# Reading an antibody interface with GlcG

The target was the GlcG protein of an unclassified Nocardioides: MLDSGGHLIVAERSDASPIGRFEIARGKAYGALALGMNSRAIMERSEVQPQFVASATAALDGRVIPVPGGVLLDDRNGRLVGAVGVSGDTSDNDESVAMEAIAAVGFIPRGAGT

The starting binder was an antibody Fv: VH: QVQLQESGPGLVAPSQSLSITCTVSGFSLTKSAVNWVRQPPGKGLEWLGMIFKGGTTQYNSALKSRLSISKDNSKSQVFLKMNSLHTDDTARYYCARHGSYSSFYWGQGTTLTVSS VL: DIVLTQSPASLSASVGETVTITCRASGNIYNYFAWYQQKQGKSPQLLVYSASNLADGVPSRFSGSGSGTQYSLKINSLQPEDFGSYYCQHGQYFPLTFGGGTKLEIK

Co-folded model of the target and the binder:
Amino acid sequence: MLDSGGHLIVAERSDASPIGRFEIARGKAYGALALGMNSRAIMERSEVQPQFVASATAALDGRVIPVPGGVLLDDRNGRLVGAVGVSGDTSDNDESVAMEAIAAVGFIPRGAGT
Amino acid sequence: QVQLQESGPGLVAPSQSLSITCTVSGFSLTKSAVNWVRQPPGKGLEWLGMIFKGGTTQYNSALKSRLSISKDNSKSQVFLKMNSLHTDDTARYYCARHGSYSSFYWGQGTTLTVSS
Amino acid sequence: DIVLTQSPASLSASVGETVTITCRASGNIYNYFAWYQQKQGKSPQLLVYSASNLADGVPSRFSGSGSGTQYSLKINSLQPEDFGSYYCQHGQYFPLTFGGGTKLEIK
């Protein structure tokens, strides 16, 4: 989980996780913050504007993972407070887990329960 | 083929409780959220609430005191319960699969009439 | 709550005409936005998701556009089967909300 400035707040990893899963999860969250959209939307943008997403990824030192599982979160007033990145399952499941976790603690996930 | 089928009592007296069952097929309740929406006759759509794949719920705050959403993953069923019914609760009730970008795939709907 | 102001509330048009329906959100909803068609006595059917993506099986004469707080549904060359009601929906903030609807009728 990252704050609105892209700083790590918390990371959790299972003992059986392959190496690099934290960097993938962090990249999903970081890219979402930097581009102002969930990593699913970044994936869809890369399908129509691959040069933009590639250039943005390079400018952000590779910290963009353009697949589902990076979810922006707002407070109840609509203010951006951070992002959650999840890795370790299918990208759709990763996204769904992130959205439910955000909602369960009283924040608003972008995409409201995908 | 994604399908959702609502079933409910049809007619209920004021002050009593509603229970509607949504039976789903073509997707798993362990992988998708489900929404409840109602539509009064000749009027627009009102979101009632939803249940996430893991069982977390969100309710429309205007109705939250009277609503309960639950599910049984093994039976592929989602349940809507509403207490203290009023004639204004007369509507067609829908369940809907929560799709990408919060788009909805709707069930057939079931009509509830609240009348003496 | 996000309020969706949908206009017009009612619209008459002839087969072959082009119509546009608009929907304004009271706050940014980041393209978590859909359009639905509802025929009388039927459930809503998804037309457009993510503001501009056509759902499977939707004819190409339908198009969605917009971002931020301003969204539109355009129907080119109206067909007899296009008459009915249209609703916009946002899916960003709880509660999820719908526009007031547009009834599209034969002129």

Residues are numbered sequentially along each chain, not by an antibody scheme. Every structure and outcome here was predicted, with no binding measurement behind it.

The site spanned two GlcG helices and the C-terminal tail. The second VH loop, CDR-H2, gripped the helix carrying Glu100, while VH Tyr101 reached Arg40 and Glu44 on the other. CDR-H3, CDR-L1 and CDR-L3 met the tail, from Ile108 to Thr114. Each mutant was built on, and compared with, the best design so far, the incumbent.

## The VL loops

VL Tyr93→His was level with the starting design by the score. Histidine kept the hydrogen bond to GlcG Asp74 and the contact with Ile108, though it no longer lay against Asp74 or Gly78. Either polar ring seemed adequate, and tyrosine stayed.

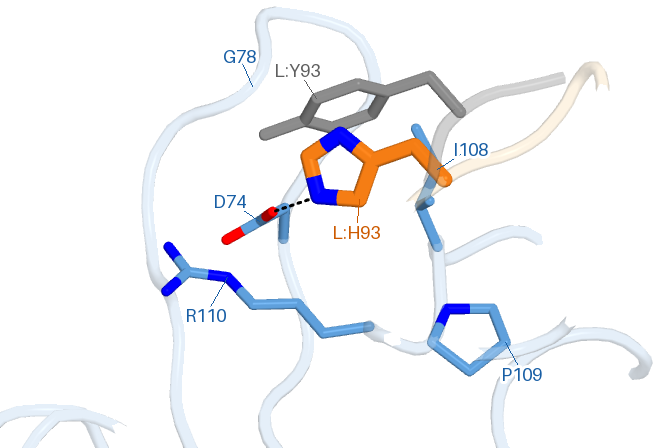
VL Tyr93→His, with the old side chain gray, the new one orange, and GlcG residues including Asp74, Gly78 and Ile108 blue. The close-ups each come from a single predicted structure, whose polar contacts are dashed; some don't hold up in repeat predictions, and the text doesn't count them.

VL Asn53→Lys was superior by the score and became the incumbent. Asparagine had made no lasting contact, whereas lysine formed a salt bridge with GlcG Glu44. Its greater reach and positive charge probably explained the gain.

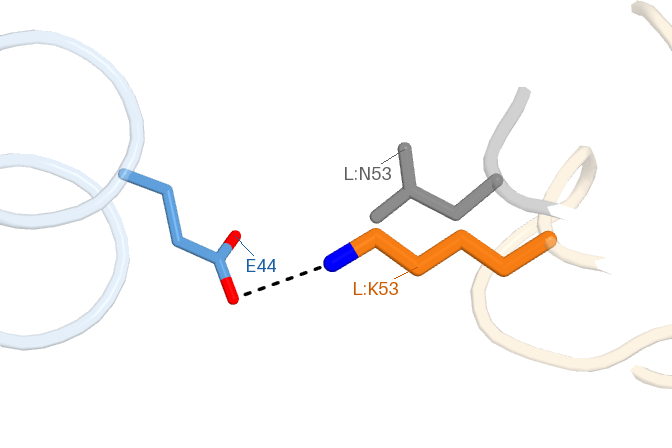
VL Asn53→Lys beside GlcG Glu44.

VL Gly91→Glu proved far inferior. Glycine had only grazed GlcG Gly111 and Ala112, and the mutant could not be placed reliably on the target. A charged side chain may have been hard to accommodate among this incumbent's neighbouring residues.

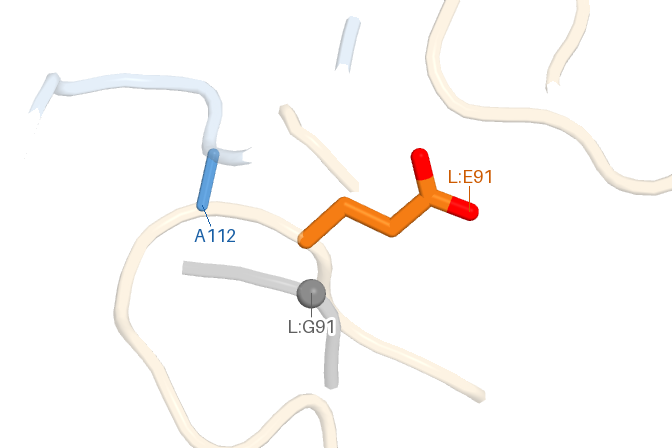
VL Gly91→Glu beside GlcG Ala112.

## CDR-H2 and the VL contacts with the tail

By the score, VH Phe52→Lys + VL Gln92→Leu was far inferior. The phenylalanine had rested against GlcG Glu100, Ala103 and Gly113, and the glutamine had hydrogen-bonded to the backbone of Pro109 and Gly111. No dependable binding arrangement emerged, and losing the ring, the amide or both could have been responsible.

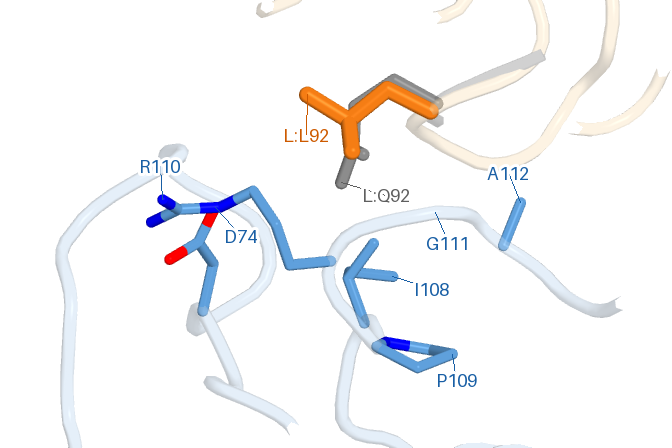
VL Gln92→Leu, laid onto the earlier design's pose, near GlcG Pro109, Arg110 and Gly111.

VH Lys53→Phe also came out far inferior. Lysine had lain against GlcG Ser96 and hydrogen-bonded to it. The mutant's placement was uncertain, but a ring unable to make that bond plausibly suited this polar patch poorly.

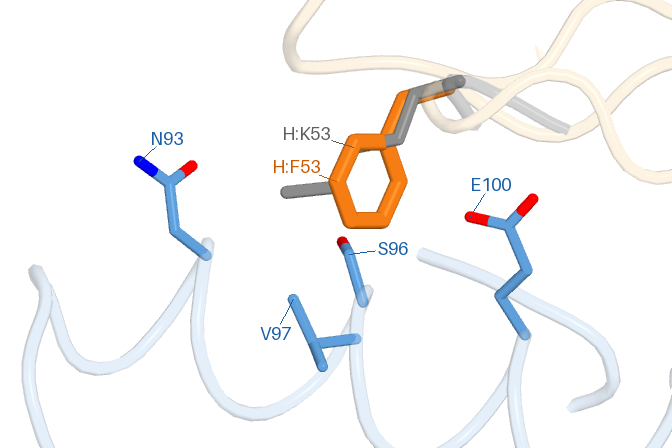
VH Lys53→Phe with GlcG Asn93, Ser96, Val97 and Glu100.

VH Phe52→Arg + VL Tyr30→Glu gave a greatly inferior mutant. It removed both the ring on the GlcG Glu100 helix and the tyrosine against Arg110. The new charges looked complementary to those two target residues, yet no reliable complex resulted, and neither swap could be blamed separately.

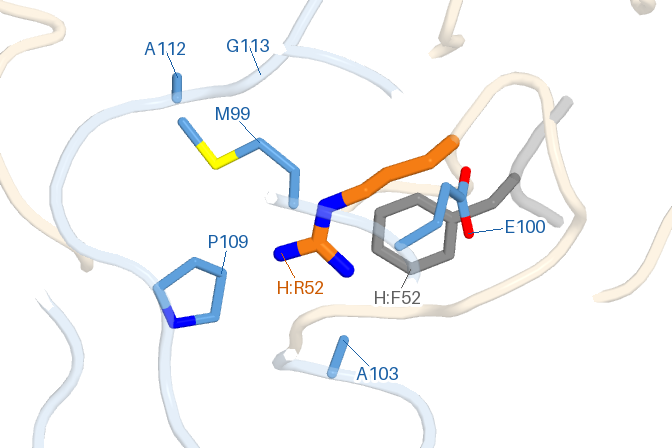
VH Phe52→Arg near GlcG Glu100, Ala103 and Gly113.

The single swap VH Phe52→Leu was far inferior by the score, again without a trustworthy pose. Leucine preserved hydrophobicity, so the contact with GlcG Glu100, Ala103 and Gly113 probably depended on phenylalanine's size and flat shape.

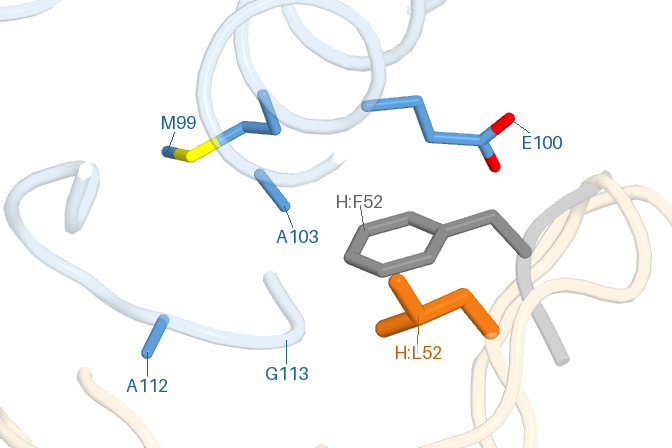
VH Phe52→Leu near GlcG Met99, Glu100, Ala103 and Gly113.

VH Lys53→Asn + VL Gly91→Gln was inferior to the incumbent. Asparagine hydrogen-bonded to GlcG Asn93 instead of Ser96, and glutamine's backbone paired with that of Ala112 and Gly113. Meanwhile VH Tyr101, VH Ser102 and VL Gln92 each lost a hydrogen bond to the target. Those losses may have outweighed the gains.

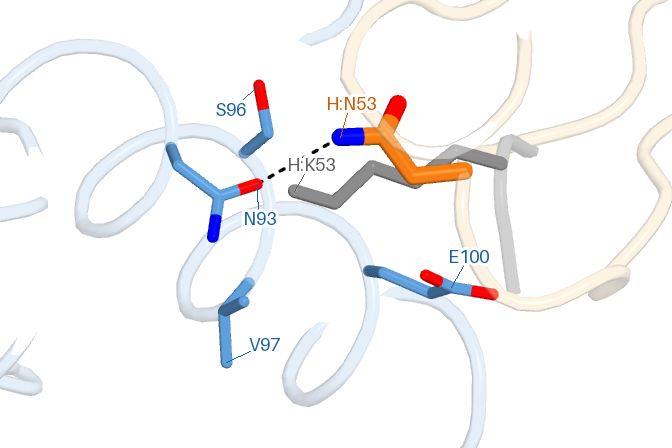
VH Lys53→Asn near GlcG Asn93 and Ser96.

With VH Phe52→Trp + VH Thr56→Glu, the design was far inferior. Threonine had hydrogen-bonded to GlcG Glu100 through both backbone and side chain. The Fv shifted, with tryptophan meeting GlcG Ala41 and Gly113 and glutamate forming a salt bridge with Arg45. Repulsion from Glu100 or the larger ring could have displaced the loop.

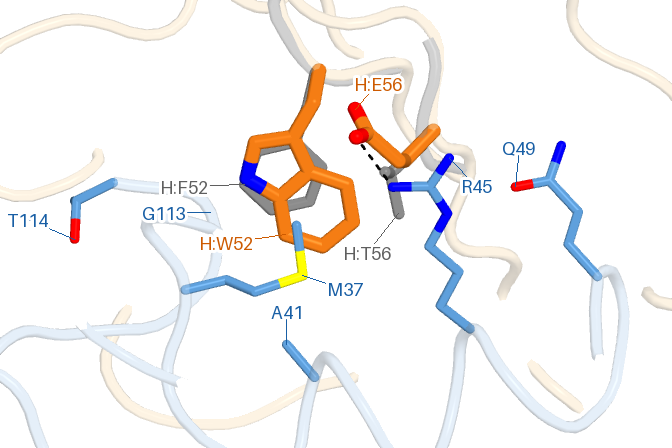
VH Phe52→Trp + VH Thr56→Glu, with the old binder laid onto the new pose, near GlcG Met37, Ala41, Arg45 and Gly113.

## Around the tip of the tail

VH His98→Thr was superior by the score and was carried forward. Threonine retained the hydrogen bond to the GlcG Gly113 backbone and the contact with Thr114, but no longer pressed against Gly113. VL Gly91 gained a backbone bond to GlcG Ala112, suggesting that the smaller residue let the tail settle against CDR-L3.

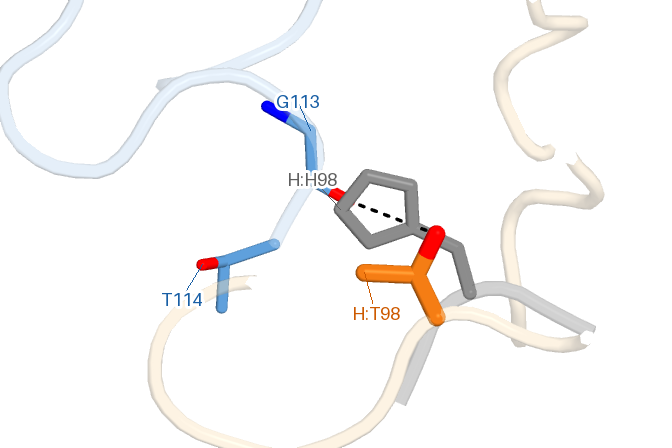
VH His98→Thr beside GlcG Gly113 and Thr114.

VH Ser102→Arg + VL Gly91→Glu proved superior, and both swaps entered the incumbent. Serine's hydrogen bonds to the tail disappeared, arginine found no steady target partner, and VH Tyr101 let go of GlcG Glu44. However, VL Glu91 bonded backbone to backbone with GlcG Gly113 as well as Ala112, and lay against Gly113 and Thr114. VL Tyr32 and VL Leu96 also gained tail contacts.

The same glutamate had been far inferior earlier. VH Thr98, VH Arg102 or both may have made it acceptable, but no mutant separated these possibilities.

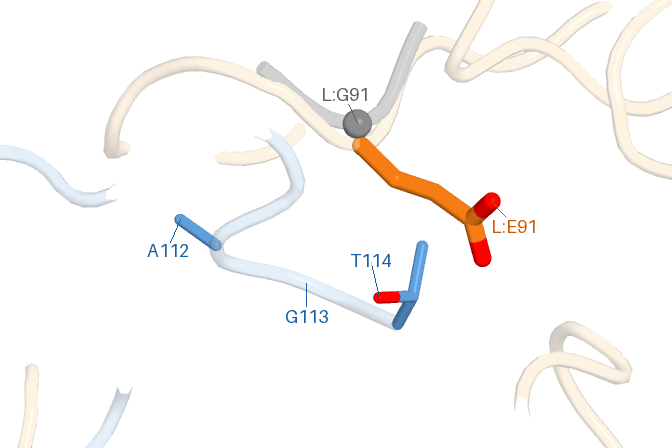
VL Gly91→Glu with GlcG Ala112, Gly113 and Thr114.

VL Tyr32→Arg + VL Glu91→Asp was greatly inferior by the score. Tyrosine had hydrogen-bonded to GlcG Asn38 and lined the tail. In a shifted pose, arginine paired with GlcG Glu44 but sat near the like-charged Arg40, while the shorter aspartate held Ala112 and lost Gly113 and Thr114. Either swap could have disturbed the hold on the tail.

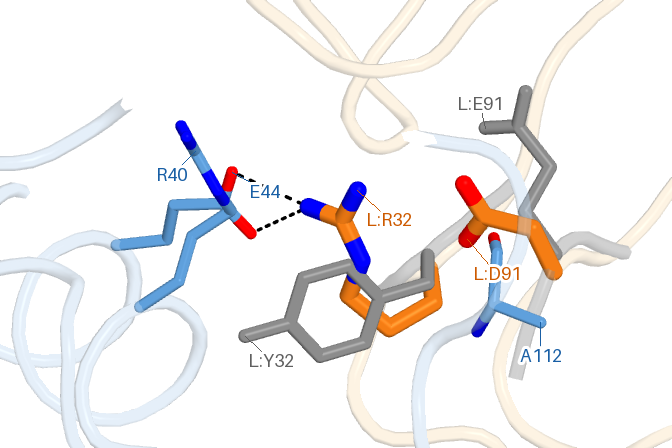
VL Tyr32→Arg + VL Glu91→Asp, with the old binder laid onto the new pose, near GlcG Arg40, Glu44 and Ala112.

## Along CDR-H2 and CDR-L3

The score marked VH Gln58→Met as far inferior. In the incumbent, glutamine hydrogen-bonded to the backbone of GlcG Ala103. Methionine offered only nonpolar contact with Ala103 and Pro109, and the Fv moved, suggesting that the bond had helped to orient it.

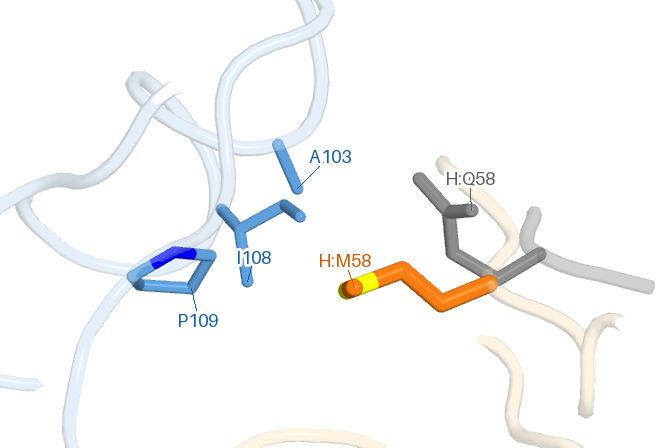
VH Gln58→Met with GlcG Ala103, Ile108 and Pro109.

VL Phe94→Asp was likewise far inferior. It traded a ring against GlcG Ala112 for a salt bridge with Arg76, and contacts with Ala103, Arg40 and Thr114 were lost elsewhere. The ion pair apparently could not replace hydrophobic cover for the tail.

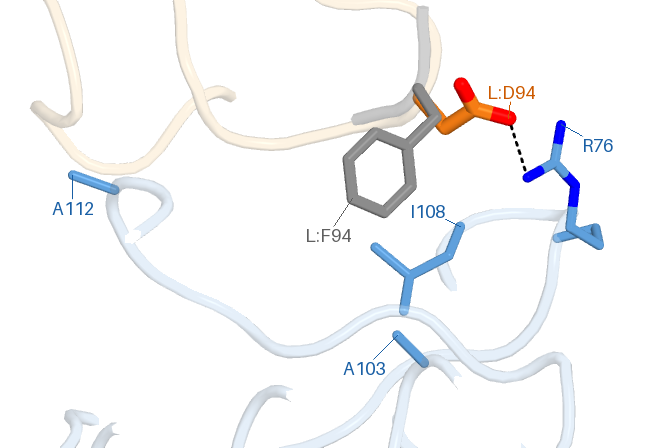
VL Phe94→Asp near GlcG Arg76 and Ala112.

VH Gly54→His turned out inferior. The backbone hydrogen bond to GlcG Glu100 survived and histidine added contact with that residue, so the contacts did not explain the result. Glycine may have permitted a turn that histidine strained.

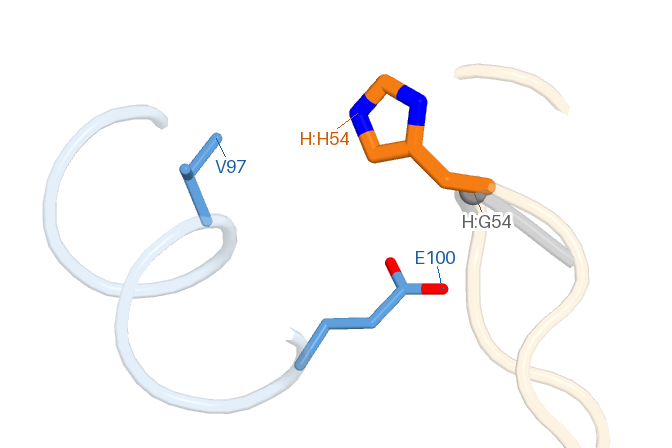
VH Gly54→His beside GlcG Val97 and Glu100.

## The whole interface

The best design combined VL Asn53→Lys + VH His98→Thr + VH Ser102→Arg + VL Gly91→Glu. It was far superior to the start by the score, and its interface was predicted with confidence.

Its sequence was: VH: QVQLQESGPGLVAPSQSLSITCTVSGFSLTKSAVNWVRQPPGKGLEWLGMIFKGGTTQYNSALKSRLSISKDNSKSQVFLKMNSLHTDDTARYYCARTGSYRSFYWGQGTTLTVSS VL: DIVLTQSPASLSASVGETVTITCRASGNIYNYFAWYQQKQGKSPQLLVYSASKLADGVPSRFSGSGSGTQYSLKINSLQPEDFGSYYCQHEQYFPLTFGGGTKLEIK

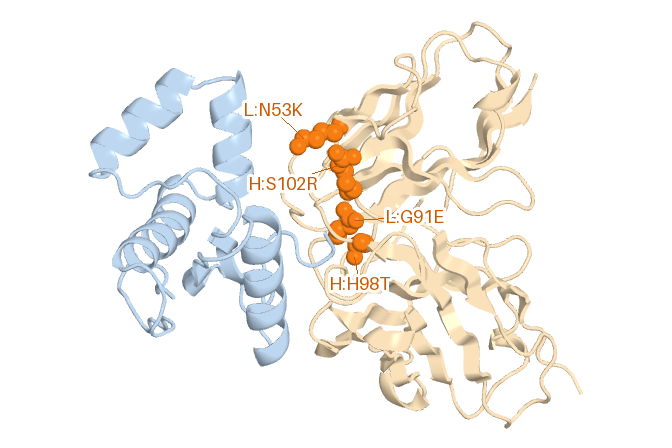
The final complex, with GlcG pale blue, the Fv pale orange and side chains that differ from the start as orange spheres.

On the GlcG Glu100 helix, the predictions favored an intact CDR-H2: the flat ring of VH Phe52, hydrogen-bonding side chains at VH Lys53, Thr56 and Gln58, and glycine at VH 54, in a stretch of backbone bonded to the target's glutamate. Opposite GlcG Glu44, they favored a long, positive side chain at VL 53.

Along the tail, they favored the aromatic VL Tyr32 and Phe94, a polar ring at VL 93, a small polar residue at VH 98, and glutamate at VL 91 when accompanied by VH Thr98 and Arg102. They disfavored replacing VH Phe52, exchanging hydrogen-bonding side chains for nonpolar ones, and giving up aromatic contacts for new salt bridges.